Side-chain changes in a minibinder against a fimbrial protein

The target is a putative mannose-resistant/Proteus-like fimbrial protein from Enterobacterales. Its site lies between two β-strands, which pair with the C-terminal strand of a 69-residue minibinder, while the binder's two helices rest on neighbouring surfaces. All structures and binding effects described here are computed, not measured in a laboratory.

Target sequence: MKVSKLAIIAVLGVISYGATAATGNNGKITFNGEVVDSPCNLAPGQDGMDVKVPFGQLSLSQLNANVVTAKKFQIHLENCNLTGKTADITFASTDLLSGKNLLTTHGAATGLGIAISGIIFGTAKPIIGMNPTGDNILTYTAEAKKADTATNVTVGNFEATTNFVIAYK

Starting binder: DDDDDDDDAAFRKALLLLMLLMNDQRRRKGFSEKEMRAMMKAARKLLKKKAKDSGSDYDVHFGFVRIVS

A model of the two together, with the target as the first chain:
């Protein structure tokens, strides 16, 4: 049936900020969470909602010899109930190296880019082999590589970001 | 029933546009974890409402990956 473009604009206008200073409770155990109506729960923090992939130090000579440095990372889905549902994942960023399917890096290092193995940024990929109940751990590989054969990688730190969405249908 | 593929494609386009806008706002503004959670929650609620209005039962999760040296 008909899908209105006005719904897309309305989503942009509802993003709001809840800024509350939380007091630290040294020597206490704090139990925080949220009850949601969802086929799975995305794990909090670095296990799901804000994943950090530390590459550490990379070899300049290997990158310039077109050797890819890879690091695995995981996205944890908890307490799934996927009765009659399928899932897919899309990784996307507004900060891609044009025409190369690589995330732009920021920092002192130049000439490299970041890929995710088997991922085309902006394109949904089915998630295969999910447990219909319980926990699911999705494993992906981030790849640091020379962005262009004509331009050498230079030393320095780097950071890149992408978001992802997991859709259930 | 004949429009199911068209509705799915429109939903995925809206989802991609929202992901890109959230990524752009995060990159430019440097949102805290709390701010990102609030933004993801609001976006999920609106997309679920949109899916329900079109007769679909889609749900989504948003997350971020930071790749660092």
């Amino acid at each position: 049936m008909k899908v209105s473009k006005l719904a897309i604009i309305a989503v942009l206008g509802v993003i709001s900020y809840g800024a509350t200073a939380a007091t630290g409770n040294n020597g206490k155990i704090t139990f925080n969470g949220e009850v949601v109506d969802s086929p799975c729960n995305l794990a909090p923090g670095q296990d799901g909602m804000d994943v950090k992939v530390p590459f550490g130090q990379l070899s300049l000579s290997q990158l310039n010899a077109n050797v890819v440095t890879a690091k695995k990372f995981q996205i944890h889905l908890e307490n799934c109930n996927l009765t009659g549902k399928t899932a897919d994942i899309t990784f996307a960023s507004t900060d891609l190296l044009s025409g190369k399917n690589l995330l732009t890096t920021h920092g002192a290092a130049t000439g490299l880019g970041i890929a995710i193995s088997g991922i085309i940024f902006g394109t949904a990929k089915p998630i295969i082999g999910m447990n219909p109940t319980g926990d699911n751990i999705l494993t992906y590989t981030a790849e640091a590589k020379k962005a262009d054969t004509a331009t050498n990688v230079t030393v320095g730190n780097f950071e890149a970001t992408t978001n992802f969405v997991i859709a259930y249908k | 029933d004949d429009d199911d593929d068209d509705d799915d494609a429109a939903f995925r386009k809206a989802l991609l546009l929202l992901m890109l806008l959230m990524n752009d706002q995060r990159r430019r503004k440097g949102f805290s974890e709390k701010e990102m959670r609030a933004m993801m929650k609001a976006a999920r609620k609106l997309l679920k409402k949109k899916a329900k209005d079109s007769g679909s039962d889609y749900d989504v999760h948003f997350g971020f990956v930071r790749i660092v040296s």

Each variant is compared with its parent, the best design so far. The first has asparagine in place of Arg44, and its predicted interaction with the target is essentially unaffected. Arg44, in the second helix, hydrogen-bonds to the backbone of target Asp37. That bond may be dispensable, although the variant cannot be placed reliably. The parent is kept.

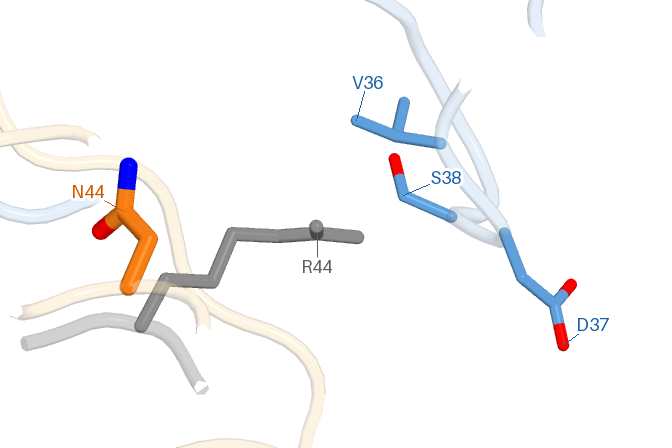
Asparagine in place of Arg44 near target Val36, Asp37 and Ser38, with the old side chain gray, the new one orange and target residues blue. Here and below, any dashes link polar atoms that lie close in one sampled model; the text goes by what most predictions agree on, which may be fewer bonds.

The next variant has alanine in place of Leu15 and serine in place of Phe64, and its computed binding is stronger than the parent's. In the first helix, Ala15 gives up most of leucine's contact with target Val165. On the strand, Ser64 keeps the backbone pairing and trades packing against target Asn163 for a hydrogen bond to target Asp50. A hydroxyl may suit this polar spot, but neither change is isolated. Both are carried forward.

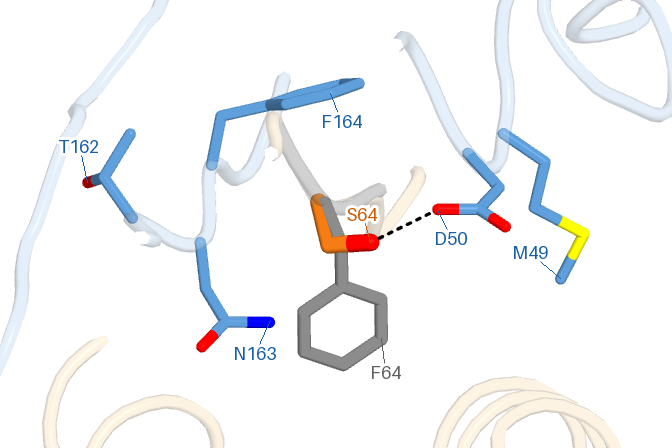
Serine in place of Phe64, with target Met49, Asp50 and Asn163.

Following the introduction of tryptophan in place of Ala10, histidine in place of Gly63 and aspartate in place of Ser69, the complex shows severely impaired predicted binding. Helical Ala10 has no steady target contact, whereas Gly63 and terminal Ser69 pair with the backbones of target Phe164 and Phe158. Histidine might crowd the strand, but no dependable structure confirms this, and the changes are dropped.

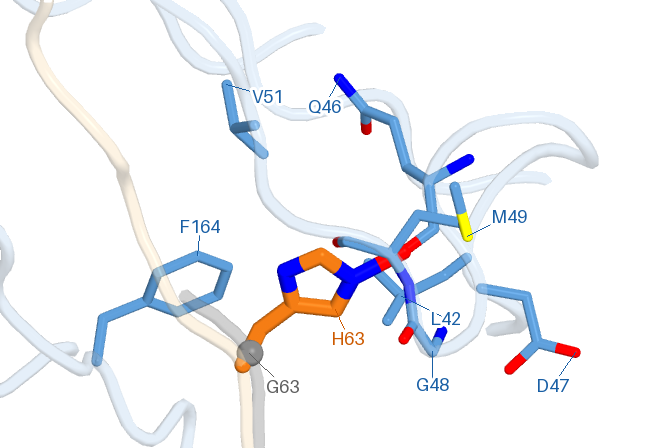
Histidine in place of Gly63, with target Leu42, Val51 and Phe164.

Glutamine in place of both Met19 and Arg44 appears to impair modelled binding, so the parent stays. In the first helix, Gln19 loses methionine's contact with target Ala92 and hydrogen-bonds to the backbones of target Thr90 and Asn163, while Gln44 loses the bond to target Asp37. Burying an amide may cost more than its new bonds repay, though either change could be responsible.

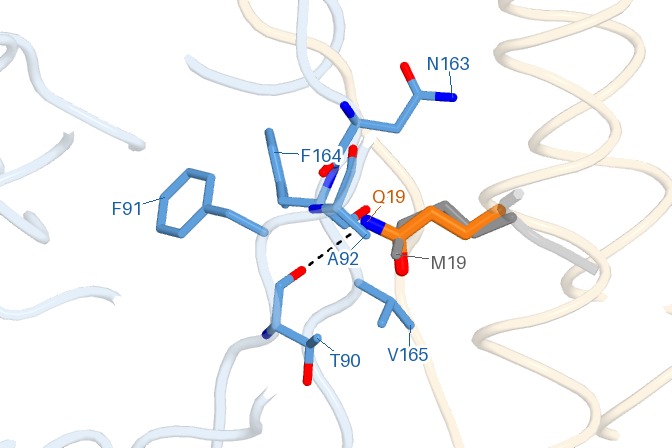
Glutamine in place of Met19, with target Thr90, Ala92 and Asn163.

With glutamate in place of Asp8 and tryptophan in place of Tyr58, predicted binding is better. Both converge on target Lys169. The longer Glu8 adds a salt bridge from the first helix, and Trp58, in the loop before the strand, lies against the lysine, whereas tyrosine touched target Ala167. A lysine offers both a charge and a hydrocarbon stem, which may explain why the pair suits it. This variant becomes the parent.

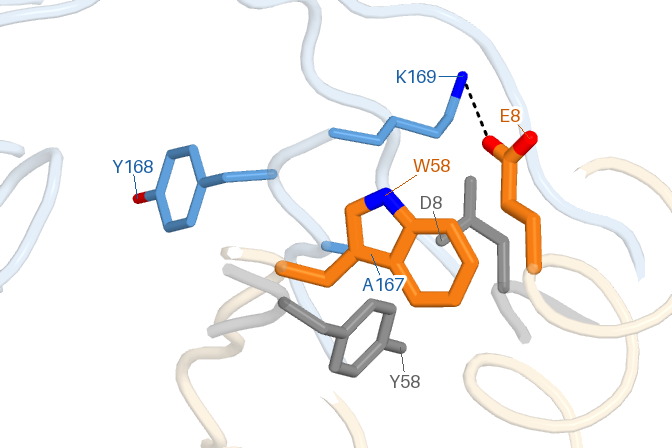
Glutamate in place of Asp8 and tryptophan in place of Tyr58, with target Ala167, Tyr168 and Lys169.

For the variant with alanine in place of Met19, aspartate in place of His61 and serine in place of Arg66, the computed interaction suffers greatly. On the parent's strand, His61 hydrogen-bonds to target Ser38 and Cys40, and Arg66 forms a salt bridge with target Glu159. The variant has no reliable placement and the loss cannot be apportioned, so all three changes are set aside.

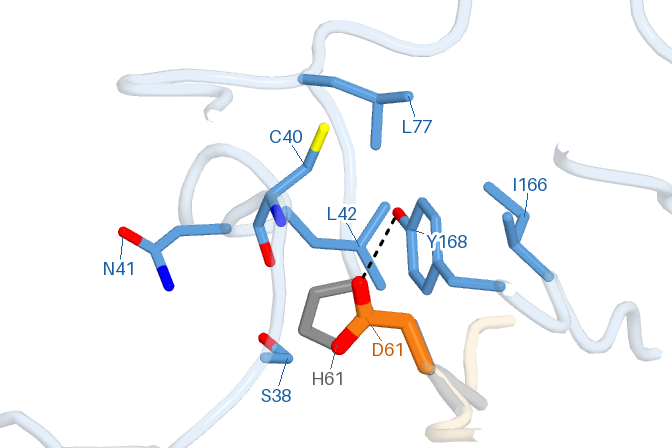
Aspartate in place of His61, with target Ser38, Cys40 and Tyr168.

A related variant has histidine in place of Met22, aspartate in place of His61 and serine in place of Arg66, and its predicted binding is far weaker. Helix position 22 makes no lasting target contact with either residue. Backbone pairing survives, but Asp61 exchanges the bonds to target Ser38 and Cys40 for one to target Tyr168, and Ser66 loses arginine's salt bridge and packing. Pairing alone thus seems insufficient, and the parent stands.

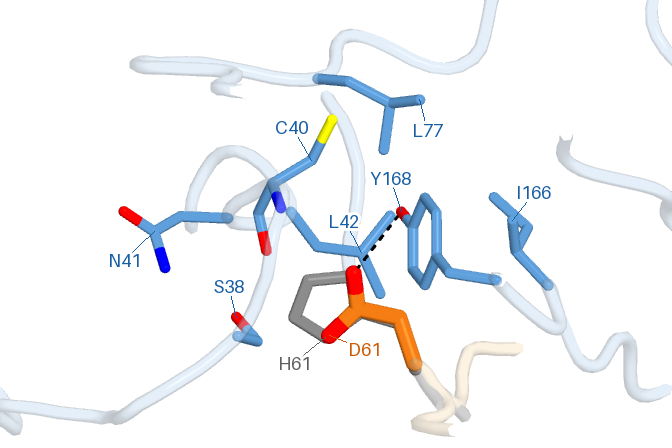
Aspartate in place of His61, beside target Cys40, Leu42 and Tyr168.

After glutamate is put in place of Asp24 and aspartate in place of His61, the complex shows roughly unchanged modelled binding. Glu24 reaches from the first helix to hydrogen-bond with target Thr94, and Asp61 again bonds to target Tyr168. This casts suspicion on Ser66 in the preceding variants, although Glu24 could be masking a cost of Asp61. The variant is not adopted.

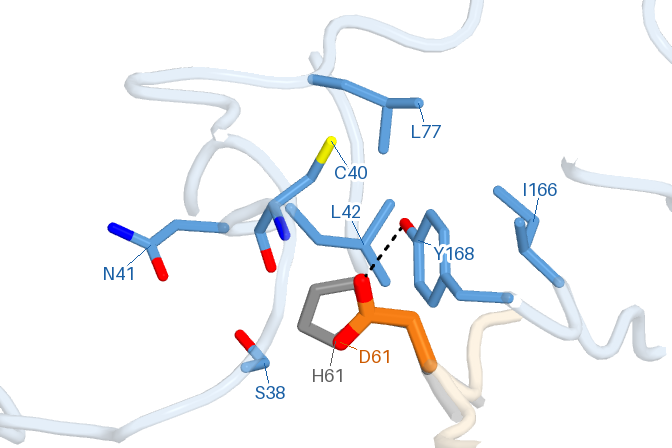
Aspartate in place of His61, near target Ser38, Ile166 and Tyr168.

Combining aspartate in place of Arg12, glutamate in place of Asp24 and glutamine in place of Arg26 appears to improve predicted binding. All lie in the first helix. Arg12 formed a salt bridge with target Asp88 but sat near the like charge of target Lys169, with which Asp12 now pairs. Glu24 bonds to target Thr94, and Gln26 gives up a salt bridge to target Asp50. Turning repulsion into attraction plausibly contributes, but the credit belongs to the set, which is carried forward.

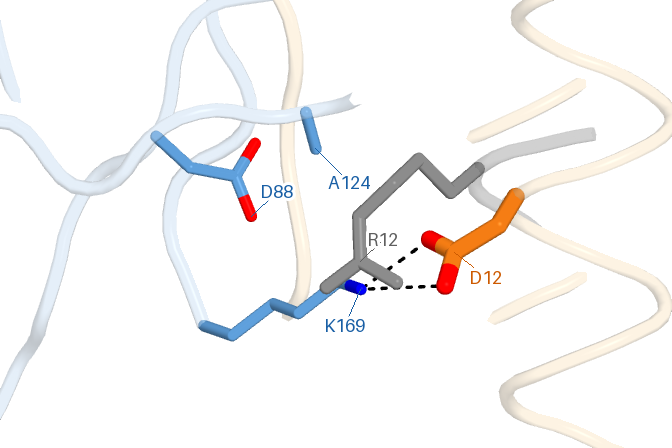
Aspartate in place of Arg12, with target Asp88, Ala124 and Lys169.

With glutamine in place of both Met22 and Lys41, computed binding is much worse, and the parent is retained. A neutral amide cannot keep the salt bridge from Lys41, in the second helix, to target Glu34. Met22 has no steady target contact but might support the binder's fold. The variant's structure is too uncertain to distinguish these explanations.

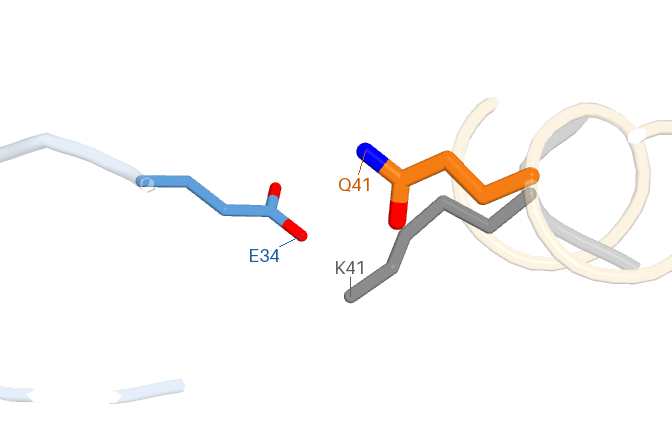
Glutamine in place of Lys41 near target Glu34, with the variant laid onto the parent's pose.

The modelled interaction between the target and the variant with proline in place of Asp59 suffers severely. Asp59 begins the strand, touching target Pro39 and pairing with the backbone of target Tyr168. Proline lacks an amide hydrogen and restricts the backbone, so it probably disrupts the pairing, though no trustworthy structure emerges. The change is rejected.

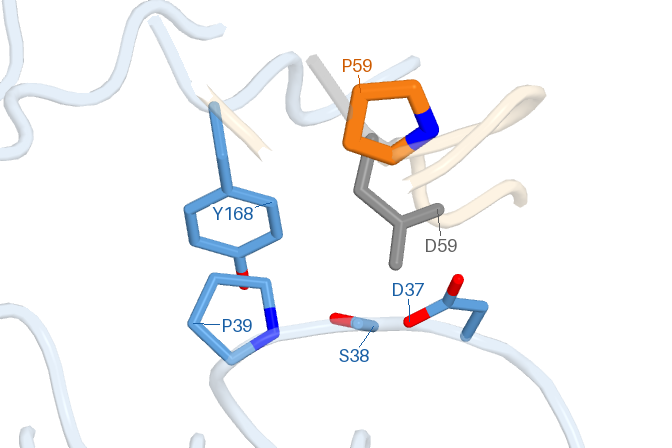
Proline in place of Asp59, with target Pro39 and Tyr168.

Assessed next is tyrosine in place of Trp58, whose predicted binding is far weaker than the parent's. The binder shifts, and Tyr58 leaves target Lys169 for target Pro39, Lys85 and Tyr168. The binder's Glu8 and Phe11 also lose hold of Lys169. In this parent the larger ring seems to organize the cluster around the lysine, and tryptophan stays.

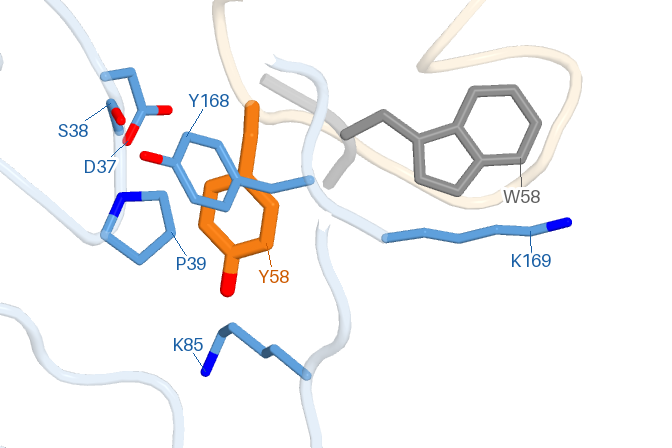
Tyrosine in place of Trp58, with target Pro39, Lys85, Tyr168 and Lys169.

Following the introduction of isoleucine in place of Ser69, the complex shows impaired computed binding. Isoleucine keeps the backbone pairing with target Phe158 and touches target Gly56, but loses serine's packing and side-chain hydrogen bond to that phenylalanine. A small hydroxyl-bearing residue apparently fits this terminus better, and serine is kept.

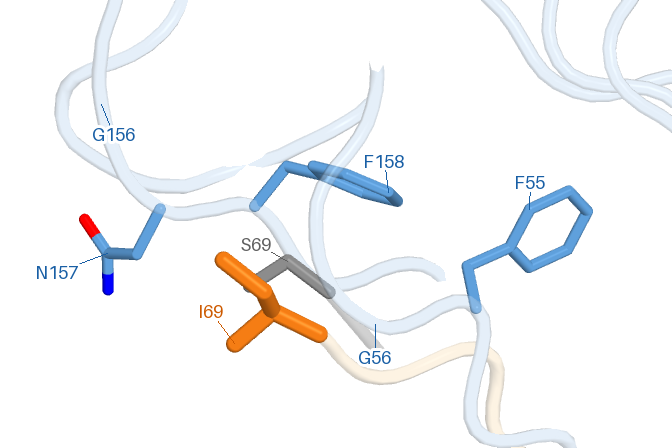
Isoleucine in place of Ser69, with target Gly56, Asn157 and Phe158.

Together, tyrosine in place of Asp59 and lysine in place of both Val60 and Arg66 appear to impair predicted binding greatly. Lys60 would bring a charge to where valine meets the nonpolar target residues Val165 and Ala167, and Lys66 may not reproduce arginine's bridge to target Glu159. Without a reliable structure the cause remains open, and none of these strand changes is kept.

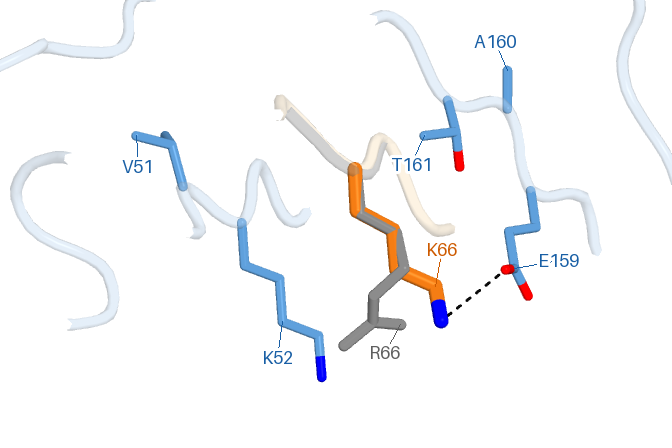
Lysine in place of Arg66, with target Lys52, Glu159 and Thr161.

With lysine in place of Arg27, modelled binding is about the same. From the first helix, arginine hydrogen-bonds to target Thr94 and forms a salt bridge with target Asp95, whereas lysine only grazes them. These contacts seem to add little, and the parent remains.

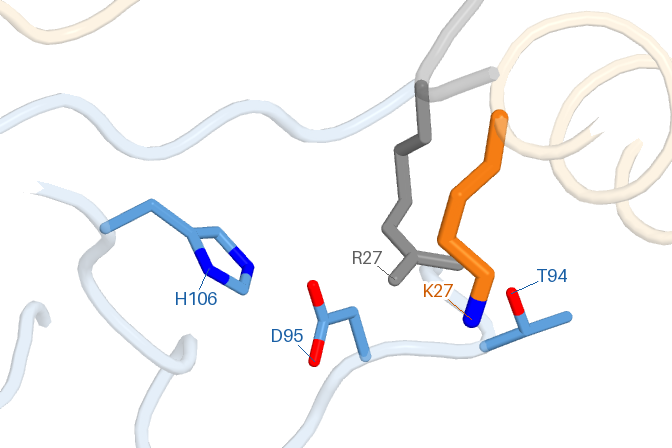
Lysine in place of Arg27, with target Thr94, Asp95 and His106.

For the variant with only alanine in place of Met19, the predicted interaction benefits. Methionine packed against target Thr90, Ala92 and Asn163 to Val165, a surface that alanine scarcely reaches, so its own contacts do not explain the gain. The smaller residue may let the helix settle differently, since Ala15 now rests on target Val165 and the binder's Asn23 gains a bond to target Thr161 while losing one to target Thr94. The change is carried forward.

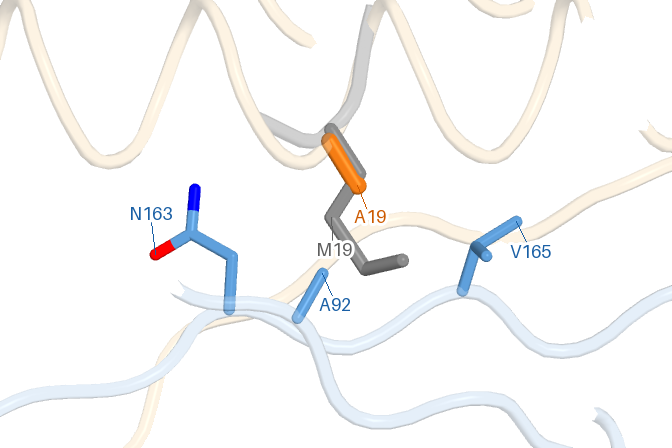
Alanine in place of Met19 near target Ala92, Asn163 and Val165, with the old binder laid onto the new pose.

Another variant has aspartate in place of His61 and serine in place of Arg66, and its computed binding is far weaker, with no dependable placement. It removes the histidine that bonds to target Ser38 and Cys40 and the arginine that now bridges to target Asp50. Because Asp61 was tolerated alongside Glu24, losing Arg66, alone or together with His61, is the likelier cause. The parent is kept.

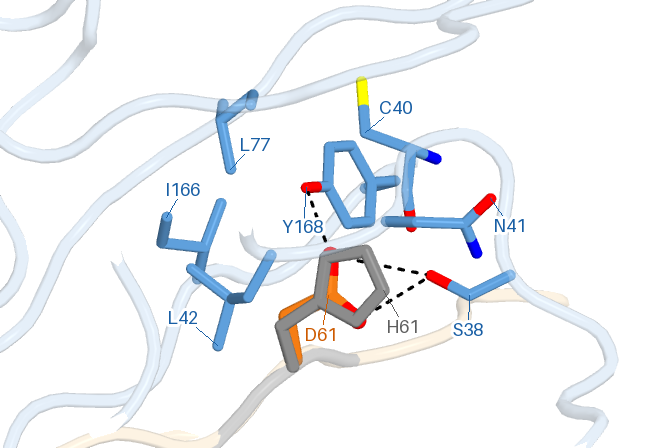
Aspartate in place of His61, among target Ser38, Cys40, Leu42 and Tyr168.

The best design overall carries Glu8, Asp12, Ala15, Ala19, Glu24, Gln26, Trp58 and Ser64. It is predicted to bind far better than the starting binder, with a confidently modelled interface.

Final binder: DDDDDDDEAAFDKAALLLALLMNEQQRRKGFSEKEMRAMMKAARKLLKKKAKDSGSDWDVHFGSVRIVS

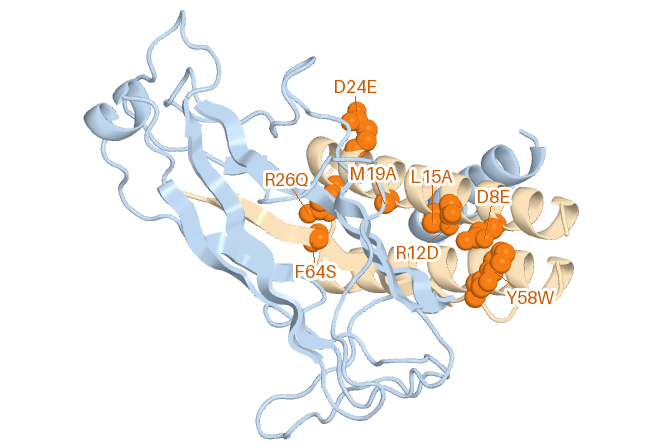
The final complex, with the target pale blue, the binder pale orange and side chains that differ from the start as orange spheres.

The predictions favor a binder whose residues 59 to 69 pair with the target's backbone along their length, with nonpolar Val60, Phe62, Val65 and Ile67 against hydrophobic target residues. They favor a small hydroxyl at position 69 and, on evidence from combined changes, serine at 64, glycine at 63 and arginine at 66. Around target Lys169 they favor tryptophan at binder position 58, probably helped by acidic residues at 8 and 12. Where the first helix crosses target Val165, alanine is preferred at 19 and accommodated at 15, while the arginines at 27 and 44 appear replaceable.

The predictions disfavor proline at 59, isoleucine at 69, a return to tyrosine at 58 and the joint loss of His61 and Arg66. Bulk at 63, charge at 60 and glutamine at 19, 22 or 41 also warrant caution, although each occurs only alongside other changes.